# A Nanobody on a Phage Tail Protein: Reading an Interface One Mutation at a Time

What does a small protein surface ask of the antibody loops that cover it? Our target is a phage tail protein, or perhaps one domain of it. Our binder is a nanobody, a single antibody domain of 126 residues. Both are numbered sequentially along the chains shown here.

Target, phage tail protein: MATTCRTADGDMLDSLCYHVYGHLLGCVEATLDANPGLADEQQPFRAGLLISFPDMPVVNVEQVRLWD

Binder, starting nanobody: QVQLVESGGGPVEAGGSLRLSCAASGRTDSINLMAWFRQAPGKEREFLSVLSLRLDMTSIADSVKGRFTMSRDPAKITVYLQMNGLKPEDTAVYYCAASRRRNLIHSGRLSAYDDWGQGTQVTVSS

This is the structural model for those sequences.
Amino acid sequence: MATTCRTADGDMLDSLCYHVYGHLLGCVEATLDANPGLADEQQPFRAGLLISFPDMPVVNVEQVRLWD
Amino acid sequence: QVQLVESGGGPVEAGGSLRLSCAASGRTDSINLMAWFRQAPGKEREFLSVLSLRLDMTSIADSVKGRFTMSRDPAKITVYLQMNGLKPEDTAVYYCAASRRRNLIHSGRLSAYDDWGQGTQVTVSS
Repeated sequence: MATTCRTADGDMLDSLCYHVYGHLLGCVEATLDANPGLADEQQPFRAGLLISFPDMPVVNVEQVRLWD
Repeated sequence: QVQLVESGGGPVEAGGSLRLSCAASGRTDSINLMAWFRQAPGKEREFLSVLSLRLDMTSIADSVKGRFTMSRDPAKITVYLQMNGLKPEDTAVYYCAASRRRNLIHSGRLSAYDDWGQGTQVTVSS
């Protein structure tokens, strides 16, 4: 599954990643790696950036709760 | 309730193109995701693409990436599926679906969607 987004004014990368993946474990870093130059863009983003979201393994929420 | 009406199906020769449309009506304020699925004879309903209406965010299945593109009308709750390079194996009933979910988690599953259209037939001849 290949996911892409065109940003709106005020978008934040962590919020966009959360909408795609449902978690943030390594998601921002992987997305920056997949989008050359995105790390140089100021956040909040300007409208009109195109971001590709790489495929990520599904994270088991039960594994995360073991650290509570 | 939400009504979804697909259109734009029909016969097409291999290598050809079609654009499907899905118009939503009724209680559309609750719709956050719209998606395309298809079902070939004797097969399970297959996810093709989903669009988030609020985030201008689109996911597409790897099996059709590069050939199919999902888009929306900015003025109304209408989504499109542009299908290029059509093959006989693309022959199926194509369904539009809508969901109240606010993110793309498990959006390829049938159970993610609350409302479905009646489907439109696409037939690709060799």

Every structure and every outcome described here is computed, not measured at the bench. Whether any of these designs really binds is unknown.

How does the starting design sit? Its CDR2 runs beside the target's first strand. The binder's D56, T58 and I60 make backbone-to-backbone hydrogen bonds with the target's R6, T4 and A2. Between them, M57 reaches T3, C5, L16, V20 and F53, a largely hydrophobic patch, while S59 touches M1 and T3 and hydrogen-bonds to T3. L55 lies against H19, on the target's helix.

CDR3 covers the end of that helix. N103 rests on H19, L104 shares a backbone-to-backbone hydrogen bond with H19, and I105 lies over Y21 and G22. At the rim, the framework residues F47 and K65 touch M1 and A2, and D62 hydrogen-bonds to the backbone of M1, though its negative charge sits near the target's D55.

This is our first baseline. Each mutant is compared with the baseline of its moment, and replaces it only if it is predicted to bind better.

## 1. Positions 59 and 105

What is the effect on binding of S to I at position 59 together with I to N at position 105? S59 touches M1 and T3 and hydrogen-bonds to T3; I105 lies over Y21 and G22.

Binding is predicted to suffer, and the baseline stays. The model gives no reliable placement for either new side chain, so there are no new contacts to read. One plausible inference is that polar asparagine poorly replaces a hydrophobic residue at 105, but the pair cannot assign the blame.

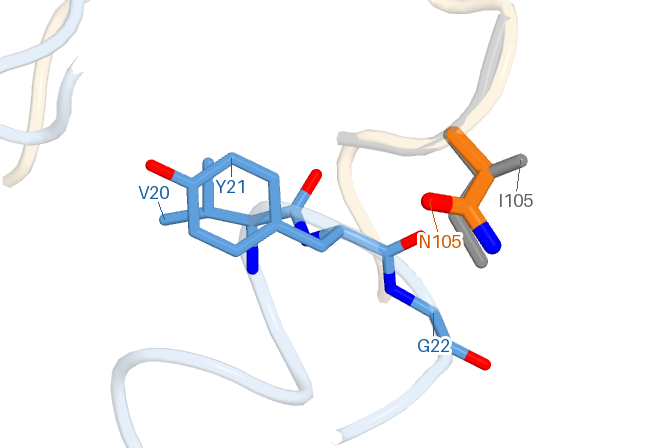
Old side chain in gray, new one in orange and target residues V20, Y21 and G22 in blue: I to N at position 105, laid onto the baseline's pose. Here and below, any dashes link polar atoms that lie close in one sampled model; the description keeps to bonds found in a majority of the models.

## 2. Positions 57 and 58

Do M to W at position 57 and T to Y at position 58 hurt or help? M57 reaches into the patch of T3, C5, L16, V20 and F53. T58 pairs with T4 through the backbone.

They hurt, by the model's reckoning, and the baseline is kept. The mutant's interface is not predicted with confidence, so its contacts stay unknown. Perhaps a broad, rigid tryptophan is harder to seat than flexible methionine. With two mutations at once, that remains a suspicion.

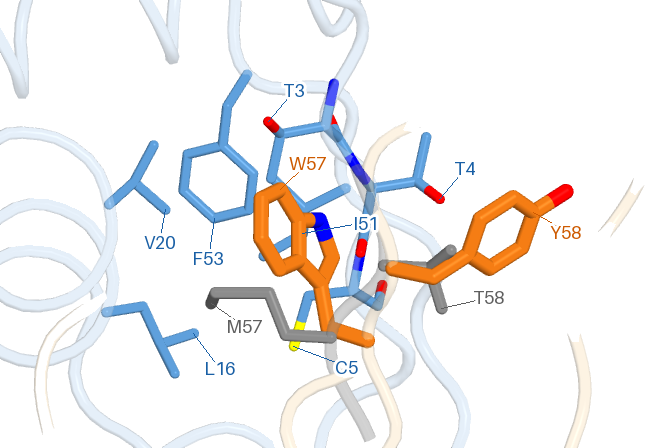
M to W at position 57 and T to Y at position 58, laid onto the baseline's pose, with target residues including T4, C5, L16, V20 and F53.

## 3. Position 56

Does D to S at position 56 impair binding? D56 holds a backbone-to-backbone hydrogen bond with R6, and its acidic side chain is near a positively charged one.

No; predicted binding is left about where it was, and the baseline does not change. S56 keeps the backbone bond with R6 and also rests against that residue. The likely lesson is that the backbone pairing matters more here than the negative charge.

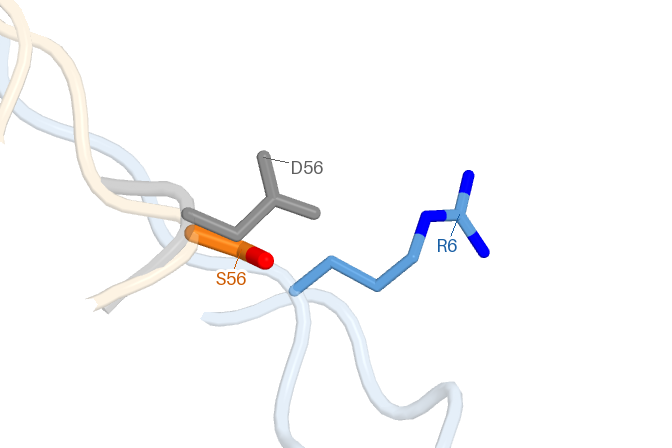
D to S at position 56, with target residue R6.

## 4. Position 59

Now take S59 alone. What does S to M at position 59 do, where serine touches M1 and T3 and hydrogen-bonds to T3?

Predicted binding suffers, and the baseline remains in place. No trustworthy position emerges for M59. Methionine is much longer than serine and cannot replace its hydroxyl, so size, lost polarity or both may be at fault. Which of the two matters? Keep that question open.

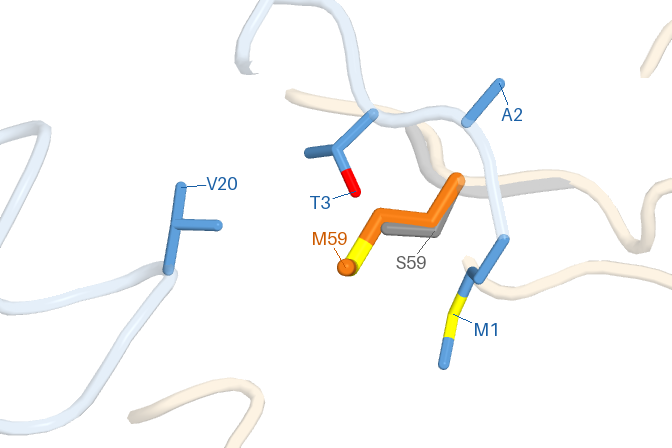
S to M at position 59, laid onto the baseline's pose, with target residues M1, A2, T3 and V20.

## 5. Position 102

Does R to Y at position 102 hurt or help? R102 is in CDR3, where it only grazes H19.

Neither: the prediction is essentially level, and the baseline carries on. Y102 grazes H19 just as lightly. A side chain that contributes little contact can probably be exchanged at little cost, even when a positive charge gives way to an aromatic ring.

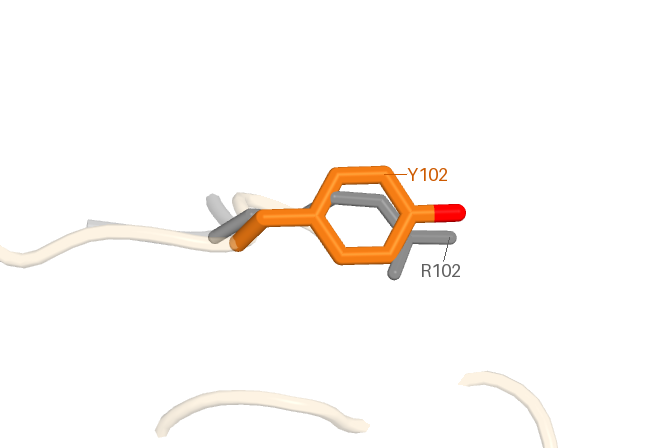
R to Y at position 102, with no target residue close enough to be drawn.

## 6. Positions 59 and 103

Do S to N at position 59 and N to I at position 103 impair binding? S59 has its contacts with M1 and T3 and its hydrogen bond to T3; N103 lies against H19.

Yes, binding is predicted to be impaired, and the mutant is set aside. Neither new residue can be placed with confidence. Isoleucine gives up the polar amide beside H19, which may count against it, but asparagine at 59 is equally open to suspicion.

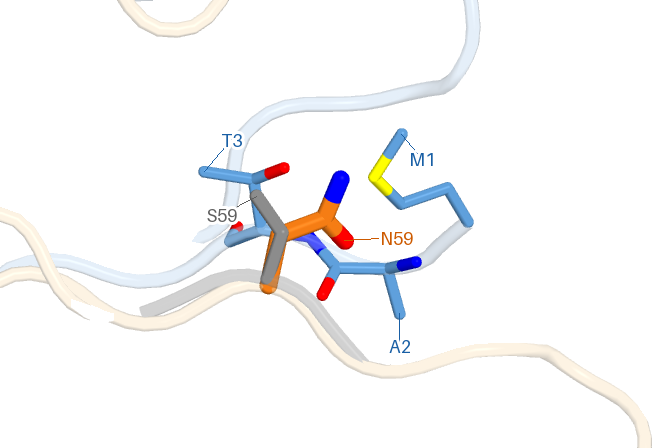
S to N at position 59, laid onto the baseline's pose, with target residues M1, A2 and T3.

## 7. Positions 56 and 57

What follows from D to H at position 56 with M to F at position 57? D56 pairs with R6 through the backbone, and M57 fills the patch around C5, L16 and V20.

Binding is expected to weaken, so the baseline is retained. The modelled contacts are too uncertain to interpret. Is the lost negative charge near R6 to blame? Probably not by itself, since the serine mutant lost it without penalty. The bulk of the two new rings is another candidate, and this pair cannot separate them.

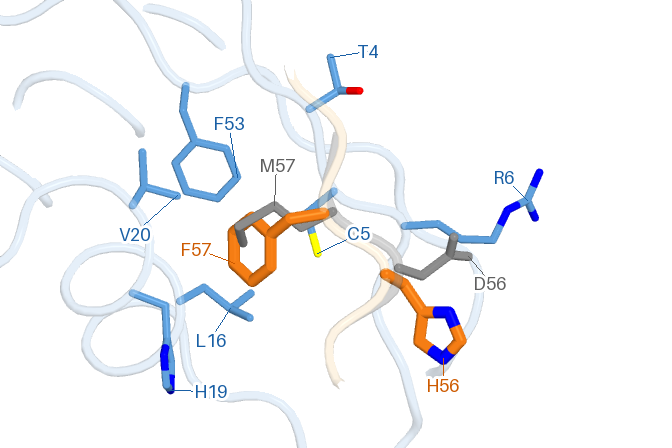
D to H at position 56 and M to F at position 57, with target residues including R6, C5, L16 and V20.

## 8. Positions 59 and 104

Say we make S to T at position 59 and L to P at position 104: hurt or help? S59 is bonded to T3, and L104 shares a backbone-to-backbone hydrogen bond with H19.

The pair hurts, according to the prediction, and is not carried forward. Again the model offers no dependable contacts for either residue. Proline lacks the backbone N–H that other residues have, so it may disturb the pairing with H19. To test that idea, we would need to see the threonine alone.

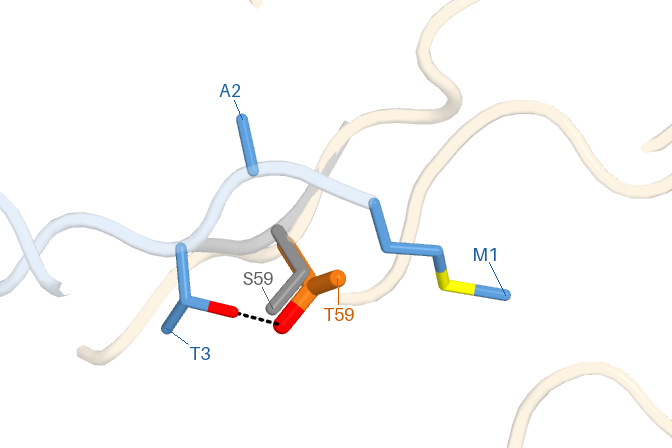
S to T at position 59, with target residues M1, A2 and T3.

## 9. Positions 56 and 105

Do D to G at position 56 and I to F at position 105 impair binding? D56 has its backbone bond with R6, and I105 covers Y21 and G22.

They do, in the model's view, and the baseline holds. Neither replacement has a settled place at the interface. Phenylalanine is larger than isoleucine and may be crowded beside Y21 and G22. Glycine removes the side chain at 56 altogether, so the cause stays shared.

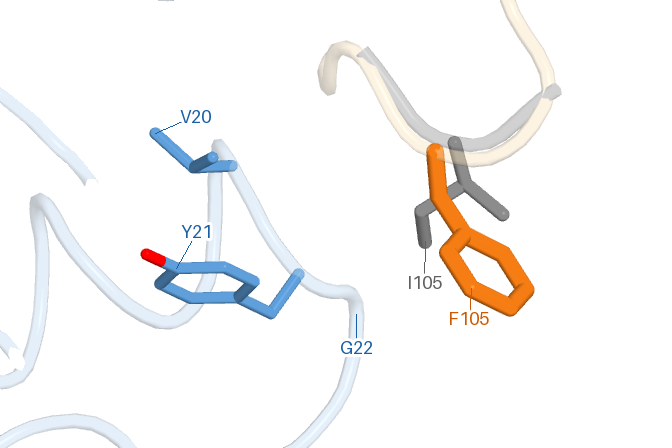
I to F at position 105, with target residues V20, Y21 and G22.

## 10. Position 104

What is the effect of L to V at position 104? The leucine's listed contact is its backbone-to-backbone hydrogen bond with H19.

Predicted binding is practically unaltered, so the baseline is unchanged. V104 keeps the bond and adds contact with V20; elsewhere, L55 gains L16 and D56 comes to rest on R6. Both residues are hydrophobic, which probably explains why the swap is tolerated. Notice that extra contacts need not bring a predicted gain.

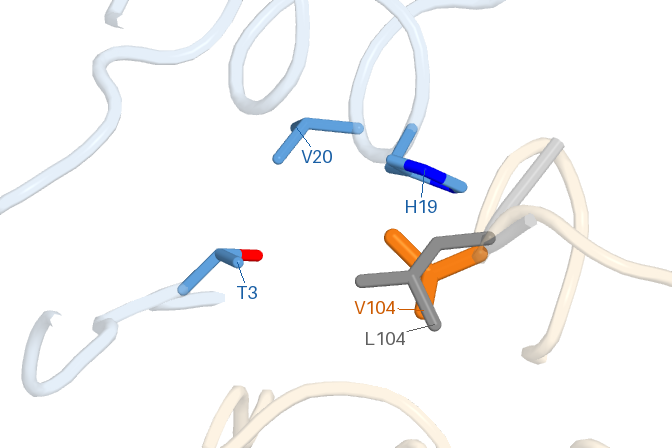
L to V at position 104, with target residues T3, H19 and V20.

## 11. Position 108

Does G to H at position 108 hurt or help? G108 is at the edge of the interface, with only a faint contact to M1.

Neither, as far as the model can tell, and the baseline stands. H108 has the same faint contact. D56 now forms a salt bridge with R6, opposite charges meeting, yet the overall prediction does not move. A peripheral position likely has little leverage.

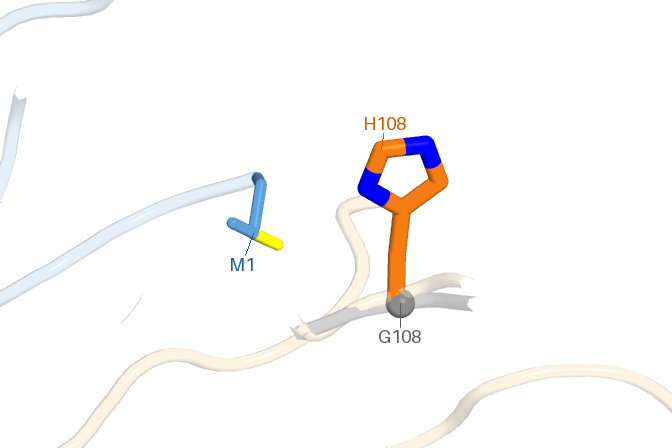
G to H at position 108, with target residue M1.

## 12. Position 59

Here is threonine on its own. Does S to T at position 59 impair binding, given that serine touches M1 and T3 and hydrogen-bonds to T3?

No; binding is predicted to stay about the same, and the baseline is not replaced. T59 reproduces all of those contacts. Threonine keeps the hydroxyl and adds little bulk, which probably suits the site. And the earlier pair with proline? Suspicion now shifts towards L to P at position 104.

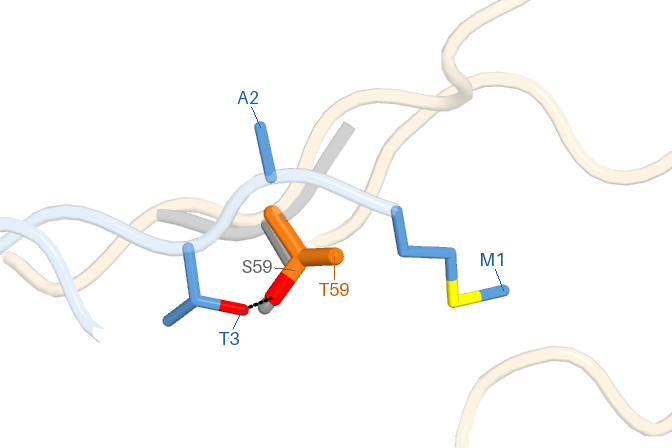
S to T at position 59 as a single mutation, with target residues M1, A2 and T3.

## 13. Position 105

What happens with I to A at position 105, which trims away most of a side chain lying over Y21 and G22?

Binding is predicted to improve by a large margin, and this mutant becomes the new baseline. A105 makes a backbone-to-backbone hydrogen bond with V20. Around it, L55 gains L16, D56 rests on R6 and L104 touches V20, while M57 loses T3. A smaller side chain may let the loop settle closer to the target.

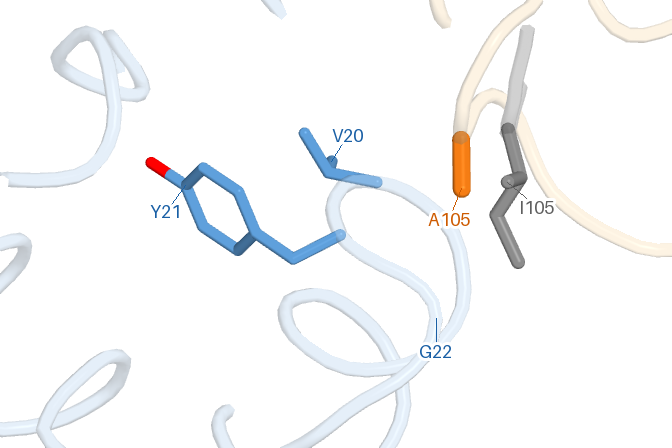
I to A at position 105, with target residues V20, Y21 and G22.

## 14. Positions 55 and 57

Do L to P at position 55 and M to I at position 57 hurt or help the new baseline? L55 lies on L16 and H19; M57 touches C5, H19, V20 and F53.

They help, with a plain predicted gain, and the double mutant becomes the baseline. P55 keeps L16 and H19, and I57 keeps C5 and V20. Yet D56 no longer rests on R6's side, and A105 loses its bond with V20. The contacts do not explain the gain, nor do they divide the credit.

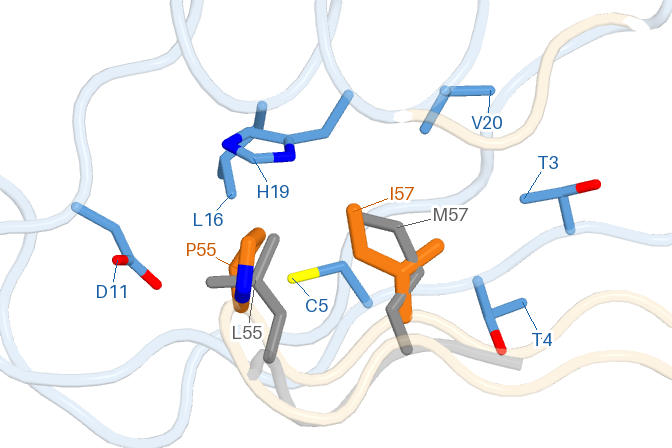
L to P at position 55 and M to I at position 57, with target residues including C5, L16, H19 and V20.

## 15. Positions 56 and 105

Do D to Q at position 56 and A to N at position 105 impair binding? D56 pairs with R6 through the backbone; A105 is now only lightly in touch with V20, Y21 and G22.

Yes, the model predicts weaker binding, and the baseline survives. N105 gains a backbone-to-backbone bond with V20 and contact with Y21. Q56, however, loses its bond with R6 and merely skims T4, C5 and R6. That loss may outweigh the gain.

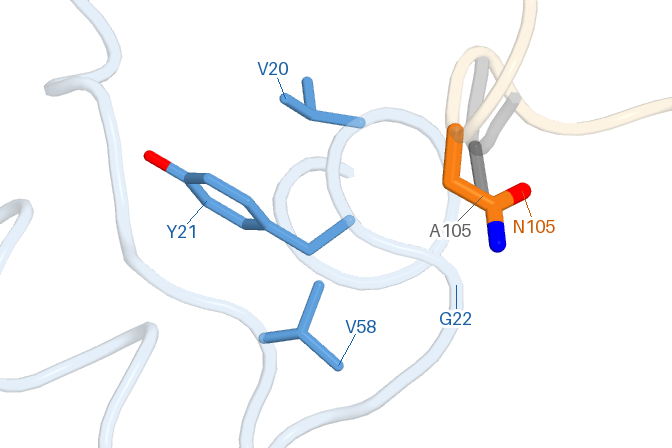
A to N at position 105, with target residues V20, Y21, G22 and V58.

## 16. Position 103

What is the effect of N to Q at position 103, where asparagine lies against H19 and G22?

The computed binding is much the same, and the baseline is kept. Q103 holds H19 and G22 and adds Y18, while A105 recovers its bond with V20 and touches Y21. Glutamine is the same amide on a longer arm, which probably accounts for the tolerance.

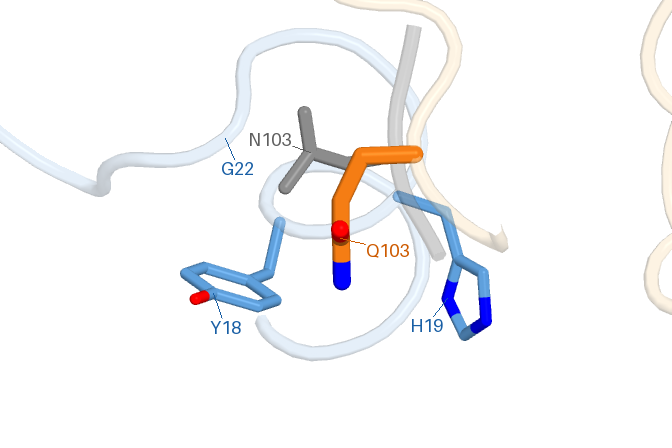
N to Q at position 103, with target residues Y18, H19 and G22.

## 17. Positions 59 and 105

Do S to V at position 59 and A to V at position 105 hurt or help? S59 touches and hydrogen-bonds to T3, and A105 has its light contacts with V20, Y21 and G22.

Neither, on the model's estimate, so we keep the baseline. V59 lies against M1 and T3 but cannot replace the side-chain hydrogen bond. V105 rests on Y21, and N103 loses G22. Added hydrophobic contact perhaps compensates for lost polarity.

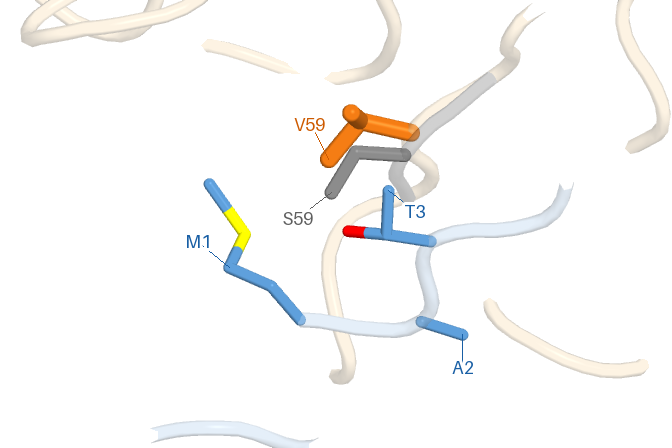
S to V at position 59, with target residues M1, A2 and T3.

## 18. Positions 55 and 58

Do P to Y at position 55 and T to W at position 58 impair binding? P55 lies on L16 and H19; T58 pairs with T4 through the backbone.

No, predicted binding plainly improves, and this mutant becomes the baseline. Y55 keeps L16 and H19. W58 keeps the bond with T4 and spreads over T4, C5 and R6; D56 rests on R6 again, and L104 touches H19. The large aromatic surface at 58 probably contributes, but the two mutations arrived together.

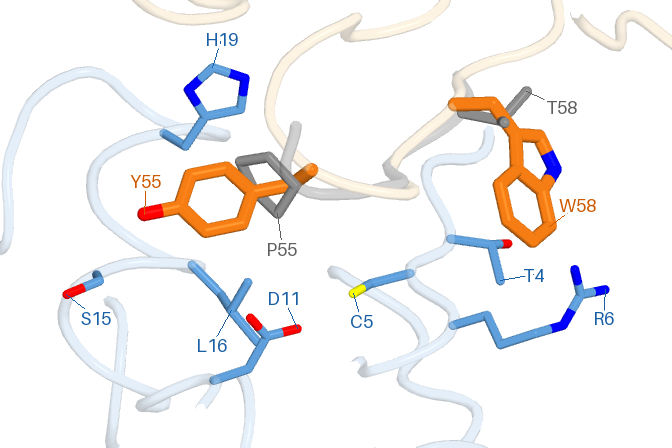
P to Y at position 55 and T to W at position 58, with target residues including T4, C5, R6, L16 and H19.

## What this target wants from a binder

The last baseline is the best design overall, predicted to bind far better than the start. It carries Y55, I57, W58 and A105.

Best design, full sequence: QVQLVESGGGPVEAGGSLRLSCAASGRTDSINLMAWFRQAPGKEREFLSVLSLRYDIWSIADSVKGRFTMSRDPAKITVYLQMNGLKPEDTAVYYCAASRRRNLAHSGRLSAYDDWGQGTQVTVSS

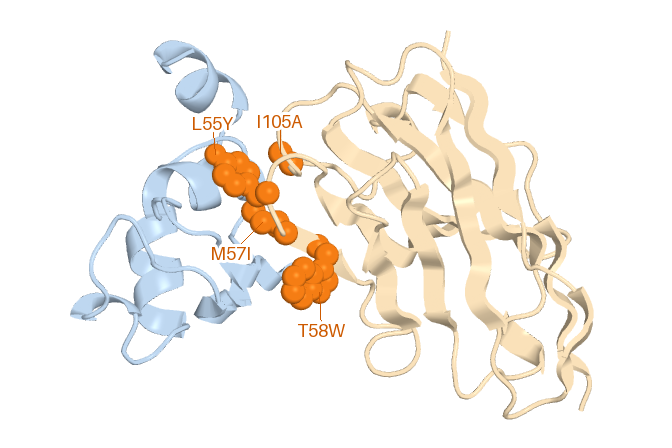
The whole final complex, with the target in pale blue, the binder in pale orange and the side chains that differ from the start as orange spheres.

What do the predictions favor? First, CDR2 pairing with the target's first strand, through backbone bonds from 56 to R6, 58 to T4 and 60 to A2. At 56, aspartate keeps that pairing and can also offer charge to R6; serine is tolerated. Histidine, glycine and glutamine appear only in losing pairs, so caution is wise but proof is lacking.

At 57, a hydrophobic, non-aromatic side chain suits the patch around C5 and V20: methionine and isoleucine serve, while tryptophan and phenylalanine appear only in losing pairs. At 58, tryptophan belongs to a winning pair and covers T4, C5 and R6. Tyrosine there belonged to a losing one, so aromaticity alone is no guarantee. At 55, leucine, proline and tyrosine all reach L16 and H19.

At 59, the predictions favor something compact beside M1 and T3. Serine and threonine fit, valine is tolerated in its pair, and long methionine is unfavorable on its own.

In CDR3, position 105 wants a small side chain near V20 and Y21. Alanine in place of isoleucine is the clearest single gain, and valine is tolerated in its pair; asparagine and phenylalanine appear only in losing pairs. At 104, a hydrophobic residue that keeps the backbone bond with H19 is favored, and proline is best avoided. At 103, an amide beside H19 works, as asparagine or glutamine. Positions 102 and 108 tolerate the changes tried, so they look like poor places to seek large gains.